# Tuning a minibinder against a Streptomyces chitinase

The target is a chitinase from Streptomyces: HAGFGRRSGETHQRRRWQSAPGRPYKAAGDALGLNLLGNPWLVQNDSAVAWKTALWYWNTQKGPGSMTGHNAMVTGAGFGHTIRSINGSLECDGRNPAQVQSRVTAYQRFVQILGTSAGGNLYC

The starting design is a 78-residue minibinder: MKKFDLVRDGNYLYIYDLESGILFSIPVALLAILSDEDFDTAEEMADSVYDLIFGDPEFLEEMRENPDDDDYRFIIEV

The site on the target is mostly helical. Trp58, Met73, Phe79 and Tyr107 form a hydrophobic pocket, flanked by one nonpolar patch around Trp51 and Leu55 and another made of Phe110, Ile113 and Leu114. Charged residues, including Arg16, Lys52 and Arg109, border these surfaces.

All structures and outcomes here are computed predictions, not measurements. Each trial makes one or more substitutions in the incumbent, the best binder design so far.

## 1. Position 59

The first substitution is phenylalanine 59 to histidine, in the binder's third helix, where the ring rests on target Lys52 and Leu55. In predicted binding, the variant underperforms the incumbent.

The binder shifts, and histidine only grazes target Ser47. The more polar ring is probably a poor match for leucine and the hydrocarbon stem of lysine.

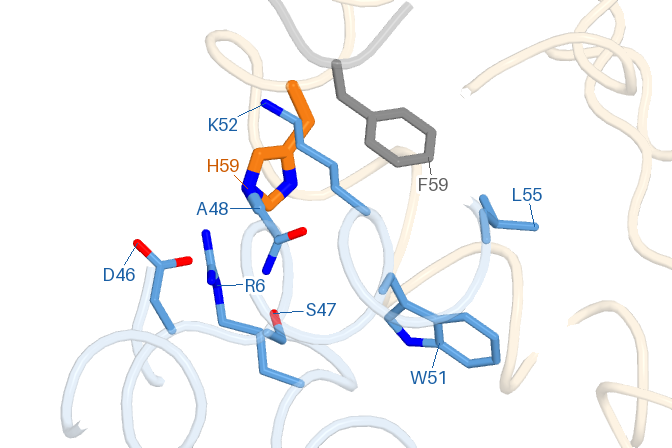
Phenylalanine 59 (gray) to histidine (orange), with target residues including Ser47, Lys52 and Leu55 in blue. These views use one predicted model apiece and draw its polar contacts as dashes; the text follows the consensus of the predictions, so the two can differ.

## 2. Position 29

Alanine 29 to glutamate alters a first-helix residue nestled among target Trp58, Met73, Phe79 and Tyr107. Under this substitution, modelled binding is worse.

Glutamate keeps the same neighbours, so the likely cost is burying a charge in a hydrophobic pocket.

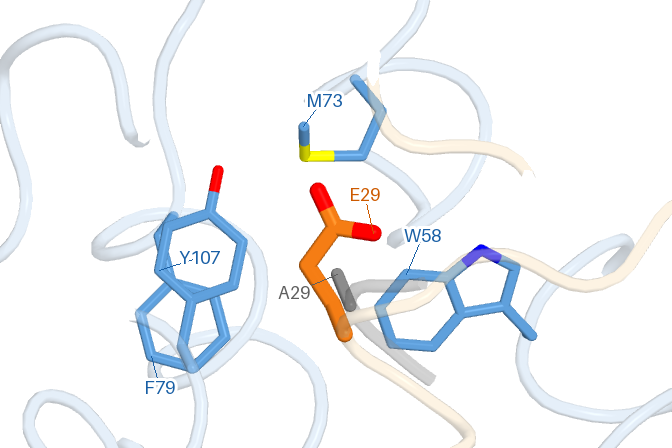
Alanine 29 to glutamate, with target Trp58, Met73, Phe79 and Tyr107.

## 3. Positions 29, 31 and 58

This trial combines alanine 29 to serine, leucine 31 to tyrosine and glutamate 58 to leucine. The alanine occupies the pocket, the leucine touches target Trp51 and Phe110, and the glutamate has no lasting partner. Relative to the incumbent, the result is predicted to be a far poorer binder.

The pose moves and binder Tyr31 loses target Trp51. Either new hydroxyl may suit these nonpolar surroundings badly, but the effects cannot be separated.

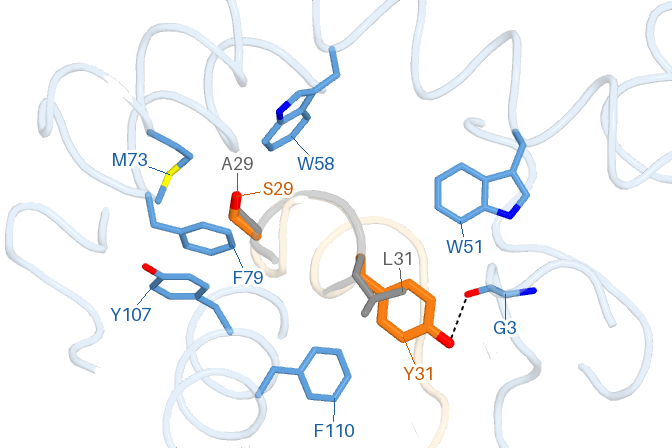
Alanine 29 to serine and leucine 31 to tyrosine, with target Trp51, Trp58 and Phe110.

## 4. Position 52

Leucine 52 to aspartate changes a second-helix residue lying against target Ser47, Ala48 and Trp51. The variant is expected to bind more strongly and becomes the incumbent.

The binder resettles, and aspartate makes a backbone hydrogen bond with target Ser47. This edge of the site apparently welcomes a polar residue, even though some hydrophobic contacts are lost.

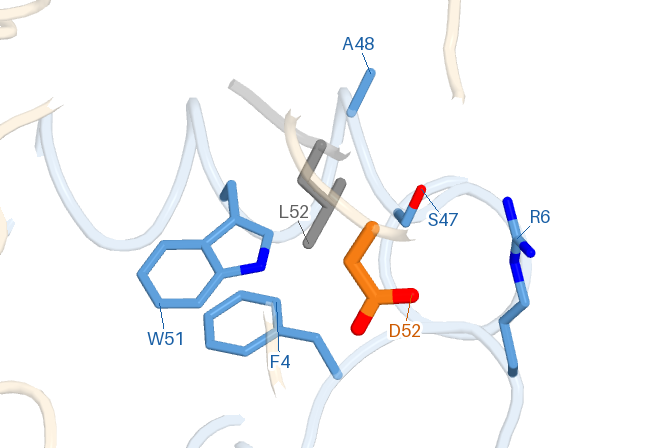
Leucine 52 to aspartate, with target Ser47, Ala48 and Trp51.

## 5. Positions 41, 52 and 71

Next come threonine 41 to serine, aspartate 52 to glutamate and aspartate 71 to glutamate. Beforehand, binder Thr41 brushes target Ile113, binder Asp52 holds target Ser47, and binder Asp71 meets target Asn59 and Thr60. The variant's computed binding outperforms the incumbent's, and all three substitutions carry forward.

The longer Glu52 adds a hydrogen bond to target Trp51, binder Glu71 reaches target Trp56, and the serine changes little. Extra reach may help, though no substitution can claim the gain alone.

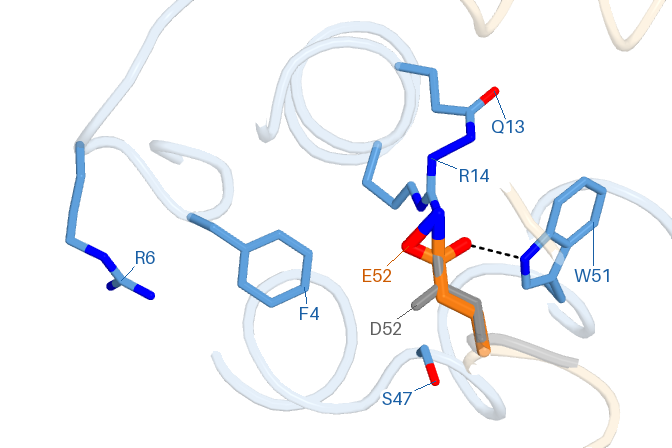
Aspartate 52 to glutamate, with target Gln13, Ser47 and Trp51.

## 6. Position 45

Methionine 45 to histidine replaces a second-helix side chain spanning target Phe110, Ile113 and Leu114. With this change, predicted binding is far worse.

Histidine retains only target Phe110, the pose shifts, and binder Asp38 loses its salt bridge to target Arg109. A rigid, polar ring probably cannot cover this patch as flexible methionine does.

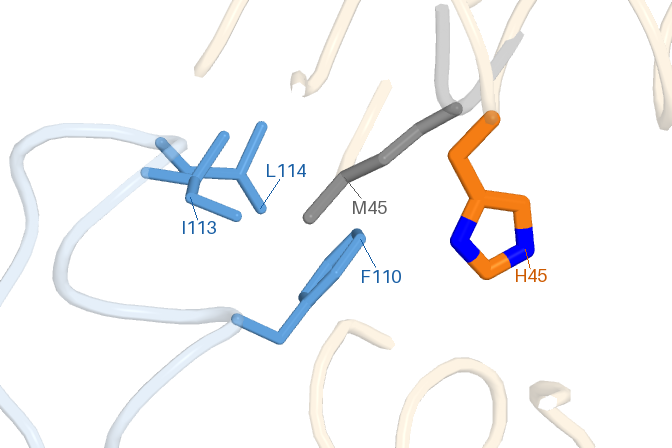
Methionine 45 to histidine, with target Phe110, Ile113 and Leu114.

## 7. Positions 27, 33 and 42

Proline 27 to tryptophan accompanies isoleucine 33 to leucine and alanine 42 to isoleucine. The proline touches target Trp58, the isoleucine lies against target Trp58, Phe79, Thr82 and Ile86, and the alanine skims target Ile113 and Leu114. Together the substitutions make a poorer predicted binder than the incumbent.

Tryptophan adds contacts with target His70, Met73 and Val74, and binder Ile42 meets target Leu114. Binder Leu33, however, loses a backbone hydrogen bond to target Arg16. These mixed changes single out no cause.

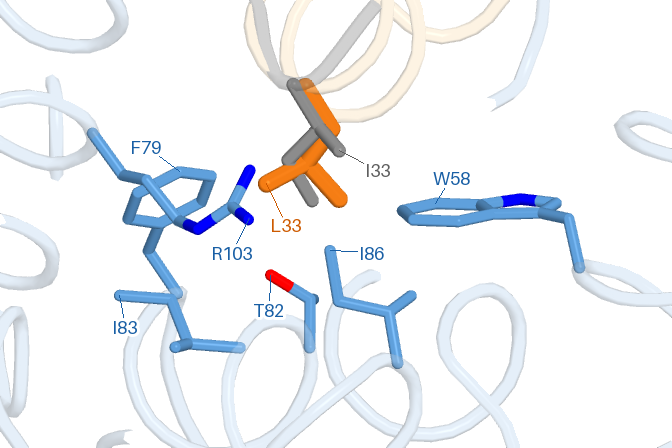
Isoleucine 33 to leucine, with target Trp58, Phe79, Ile86 and Arg103.

## 8. Positions 26 and 71

Isoleucine 26 to leucine alters a third-strand contact with target Trp51, while glutamate 71 to aspartate reverts a loop residue touching target Trp56, Asn59 and Thr60. The variant is predicted to bind more strongly and takes over as incumbent.

Leucine stays on target Trp51, and aspartate keeps only target Thr60. Binder Ala32 now reaches target Phe79, and binder Asn11 hydrogen-bonds to target Tyr107. Subtle repacking may explain the gain, which belongs to the pair.

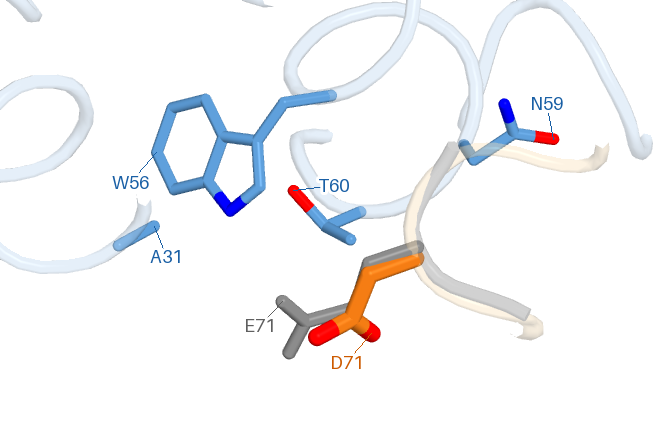
Glutamate 71 to aspartate, with target Trp56, Asn59 and Thr60.

## 9. Position 42

Alanine 42 to valine enlarges a second-helix residue that just reaches target Ile113. The variant's modelled binding falls far short of the incumbent's.

Valine presses against target Ile113 and Leu114, while binder Glu37 loses its salt bridge to target Arg16. Branching next to the backbone, shared by the isoleucine in trial 7, may fit this helical position poorly.

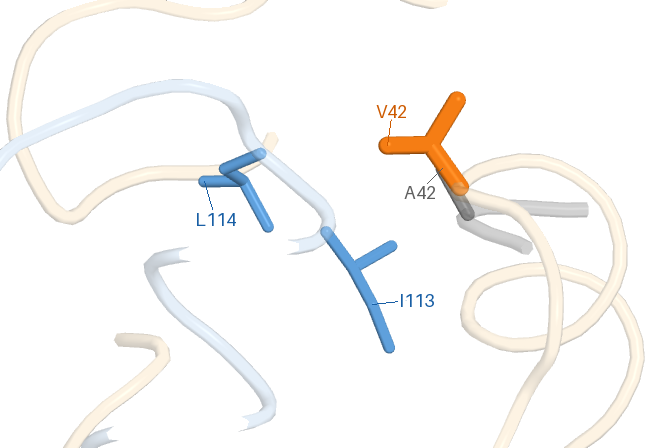
Alanine 42 to valine, with target Ile113 and Leu114.

## 10. Position 37

Glutamate 37 to asparagine changes the loop residue that pairs with target Arg16. Under this substitution, computed binding is worse.

The shorter, neutral asparagine makes only glancing contact with target Arg6 and Phe110. With other contacts unchanged, the missing salt bridge is the likely cause.

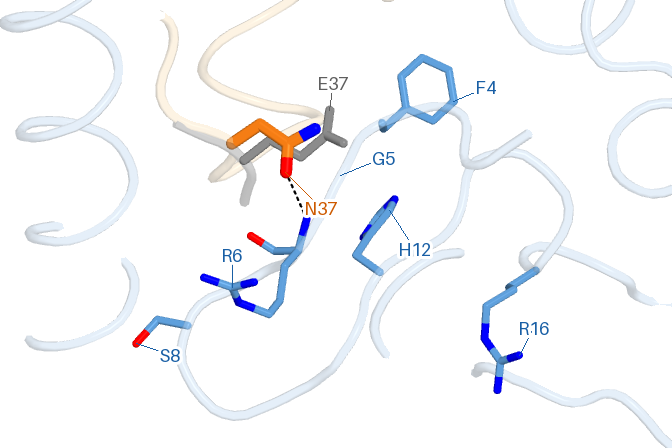
Glutamate 37 to asparagine, with target Arg6 and Arg16.

## 11. Position 52

Glutamate 52 to arginine reverses the charge of a residue that now hydrogen-bonds with target Ser47 and Trp51 and forms a salt bridge with target Arg16. Compared with the incumbent, this makes a far poorer binder in the prediction.

Arginine lies against target Asp46 and Trp51 in a shifted pose, without those bonds. Together with trials 4 and 5, this suggests a preference for an acidic residue here.

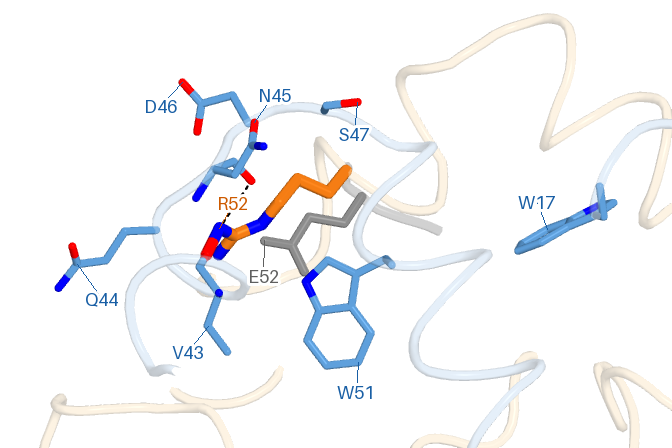
Glutamate 52 to arginine, with target Asp46, Ser47 and Trp51.

## 12. Positions 49 and 72

Valine 49 to glutamate is paired with tyrosine 72 to methionine. The valine, in the second helix, touches target Trp51. The tyrosine, in a loop, leans on target Leu32, Lys52 and Trp56 and hydrogen-bonds with target Ala31 and Asn59. The variant is expected to bind much less strongly.

The binder moves, and neither new residue keeps a stable contact. Placing a charge beside tryptophan, removing the tyrosine, or both could be responsible.

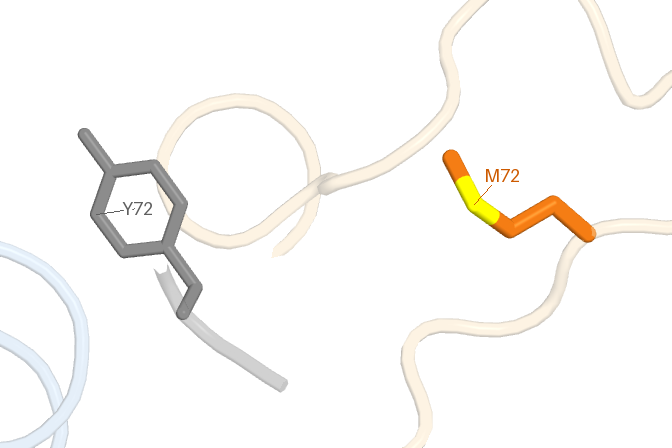
Tyrosine 72 to methionine, with the old binder overlaid on the new pose and no target residue near enough to draw.

## 13. Positions 31, 33 and 59

Here the substitutions are leucine 31 to isoleucine, isoleucine 33 to valine and phenylalanine 59 to aspartate. In order, the old residues touch target Phe110; target Phe79, Ile83, Ile86 and Arg103; and target Ala48, Trp51 and Lys52. In predicted binding, the variant greatly underperforms the incumbent.

In the altered pose, binder Ile31 gains target Trp51, valine loses target Ile83, and aspartate disengages. Removing the phenylalanine plausibly contributes, given trial 1.

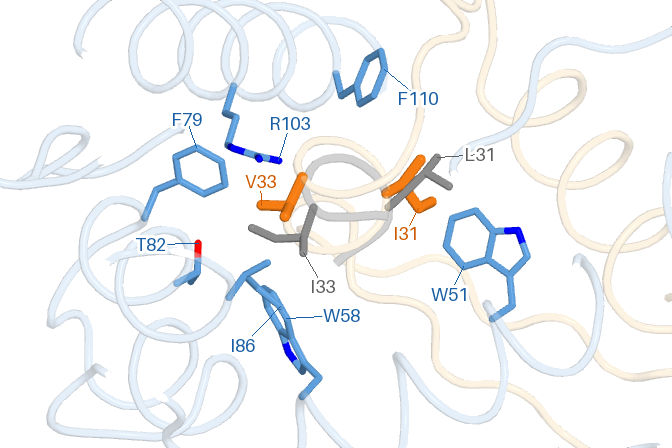
Isoleucine 33 to valine and leucine 31 to isoleucine, with target Trp51, Phe79, Ile86 and Phe110.

## 14. Position 13

Leucine 13 to phenylalanine changes a second-strand residue in faint contact with target Leu114. With the ring in place, modelled binding is far worse.

Phenylalanine sits against that leucine, but the pose shifts, separating binder Leu26 from target Trp51 and binder Val28 from target Phe110. The added bulk may lever other contacts apart.

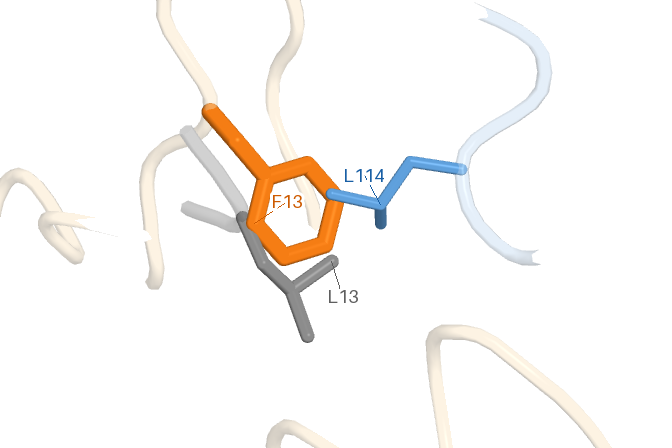
Leucine 13 to phenylalanine, with target Leu114.

## 15. Position 53

Isoleucine 53 to phenylalanine alters a second-helix contact with target Trp51. Relative to the incumbent, it yields a far poorer predicted binder.

The ring still touches the tryptophan, but the binder moves, losing its hydrogen bond to target Tyr107 and the salt bridge from its Glu37 to target Arg16. There is probably too little room for a ring.

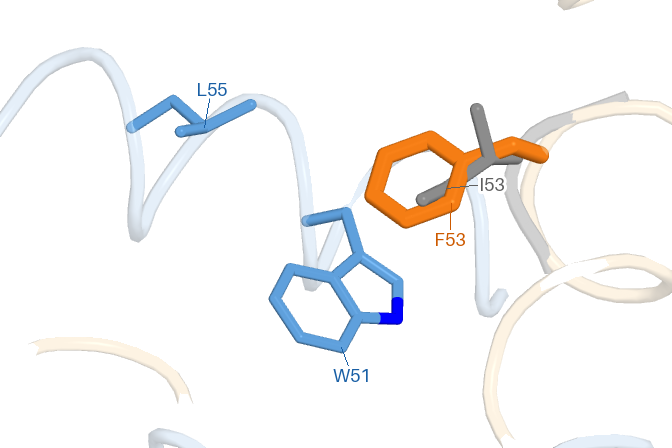
Isoleucine 53 to phenylalanine, with target Trp51 and Leu55.

## 16. Positions 30, 32 and 73

This trial joins leucine 30 to tryptophan, alanine 32 to leucine and arginine 73 to threonine. In the first helix, the leucine touches target Ala54 and Trp58, and the alanine touches target Phe79, Ala106, Tyr107 and Phe110. The loop arginine hydrogen-bonds to target Asn59 and His70. The variant is predicted to bind far less strongly.

Its placement is too uncertain for contacts to be read. Crowding around the first helix is plausible but remains a guess.

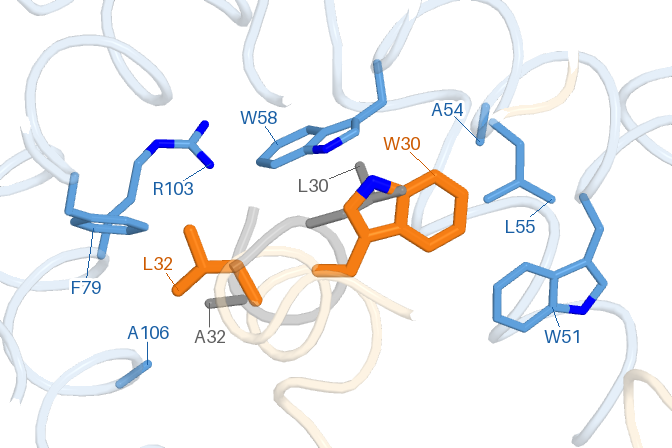
Alanine 32 to leucine and leucine 30 to tryptophan, with target Ala54, Trp58, Phe79 and Ala106.

## 17. Position 36

Aspartate 36 to glycine removes a loop side chain that lightly brushes target Arg15. The variant's computed binding trails the incumbent's.

Glycine finds no lasting partner, and neighbouring binder Glu37 loses its salt bridge to target Arg16. A more flexible loop may hold that glutamate less well.

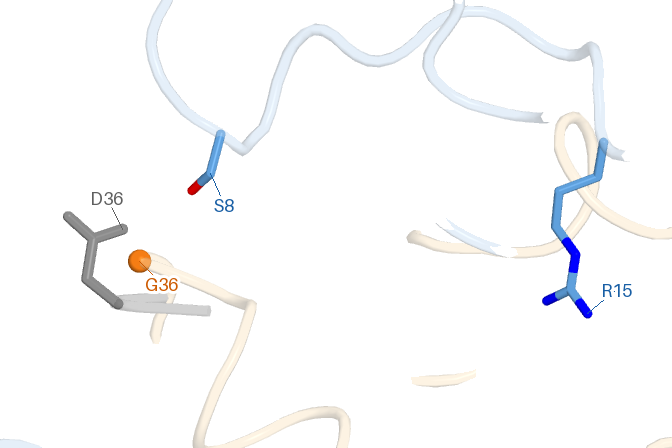
Aspartate 36 to glycine, with target Ser8 and Arg15.

## 18. Positions 8, 29 and 70

Arginine 8 to glutamine comes with alanine 29 to proline and aspartate 70 to tyrosine. The first-strand arginine contacts target Ile113 and Leu114, the alanine fills the pocket, and the loop aspartate grazes target Asn59. Under these substitutions, predicted binding is worse.

Glutamine hydrogen-bonds to the backbone of target Leu114, proline keeps the pocket contacts, and tyrosine meets target Leu55. Binder Ala32 and Ile33 both lose some packing, so proline may distort the first helix, though its effect is not isolated.

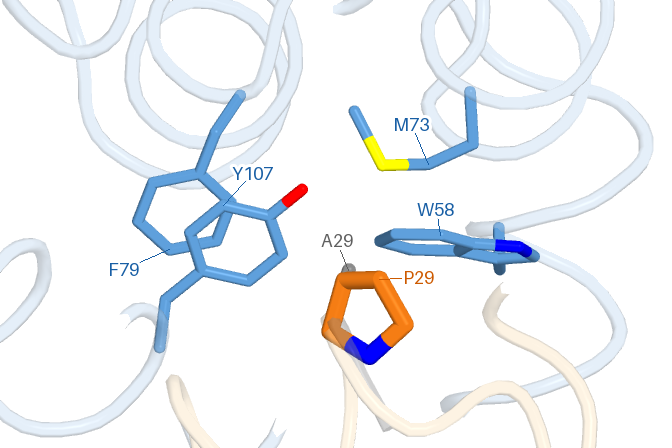
Alanine 29 to proline, with target Trp58, Met73, Phe79 and Tyr107.

## What this target wants

The best design is the one from trial 8: MKKFDLVRDGNYLYIYDLESGILFSLPVALLAILSDEDFDSAEEMADSVYDEIFGDPEFLEEMRENPDDDDYRFIIEV

It carries isoleucine 26 to leucine, threonine 41 to serine and leucine 52 to glutamate, and is predicted to bind far better than the starting design.

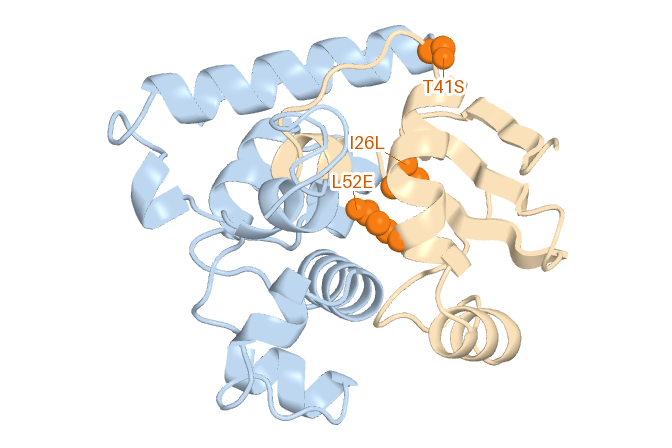
The final complex, with the target pale blue, the binder pale orange and side chains that differ from the start as orange spheres.

The predictions favor a hydrophobic first helix on the binder, with small Ala29 and Ala32 against the target's aromatic pocket and Leu30 and Ile33 alongside. On the flanks, they favor flexible, nonpolar binder Met45 across target Phe110, Ile113 and Leu114, and binder Leu26, Val49, Ile53 and Phe59 around target Trp51. Binder Tyr72 and Arg73 add hydrogen bonds, though neither is tested alone.

At the rim, the predictions favor acidic side chains at binder positions 37 and 52, within reach of target Arg16. They disfavor a charge at binder position 29, a positive residue at 52, polar replacements at 45 and 59, glycine at 36, and extra bulk at 13, 42 and 53, where a larger side chain touches the target but contacts elsewhere come undone.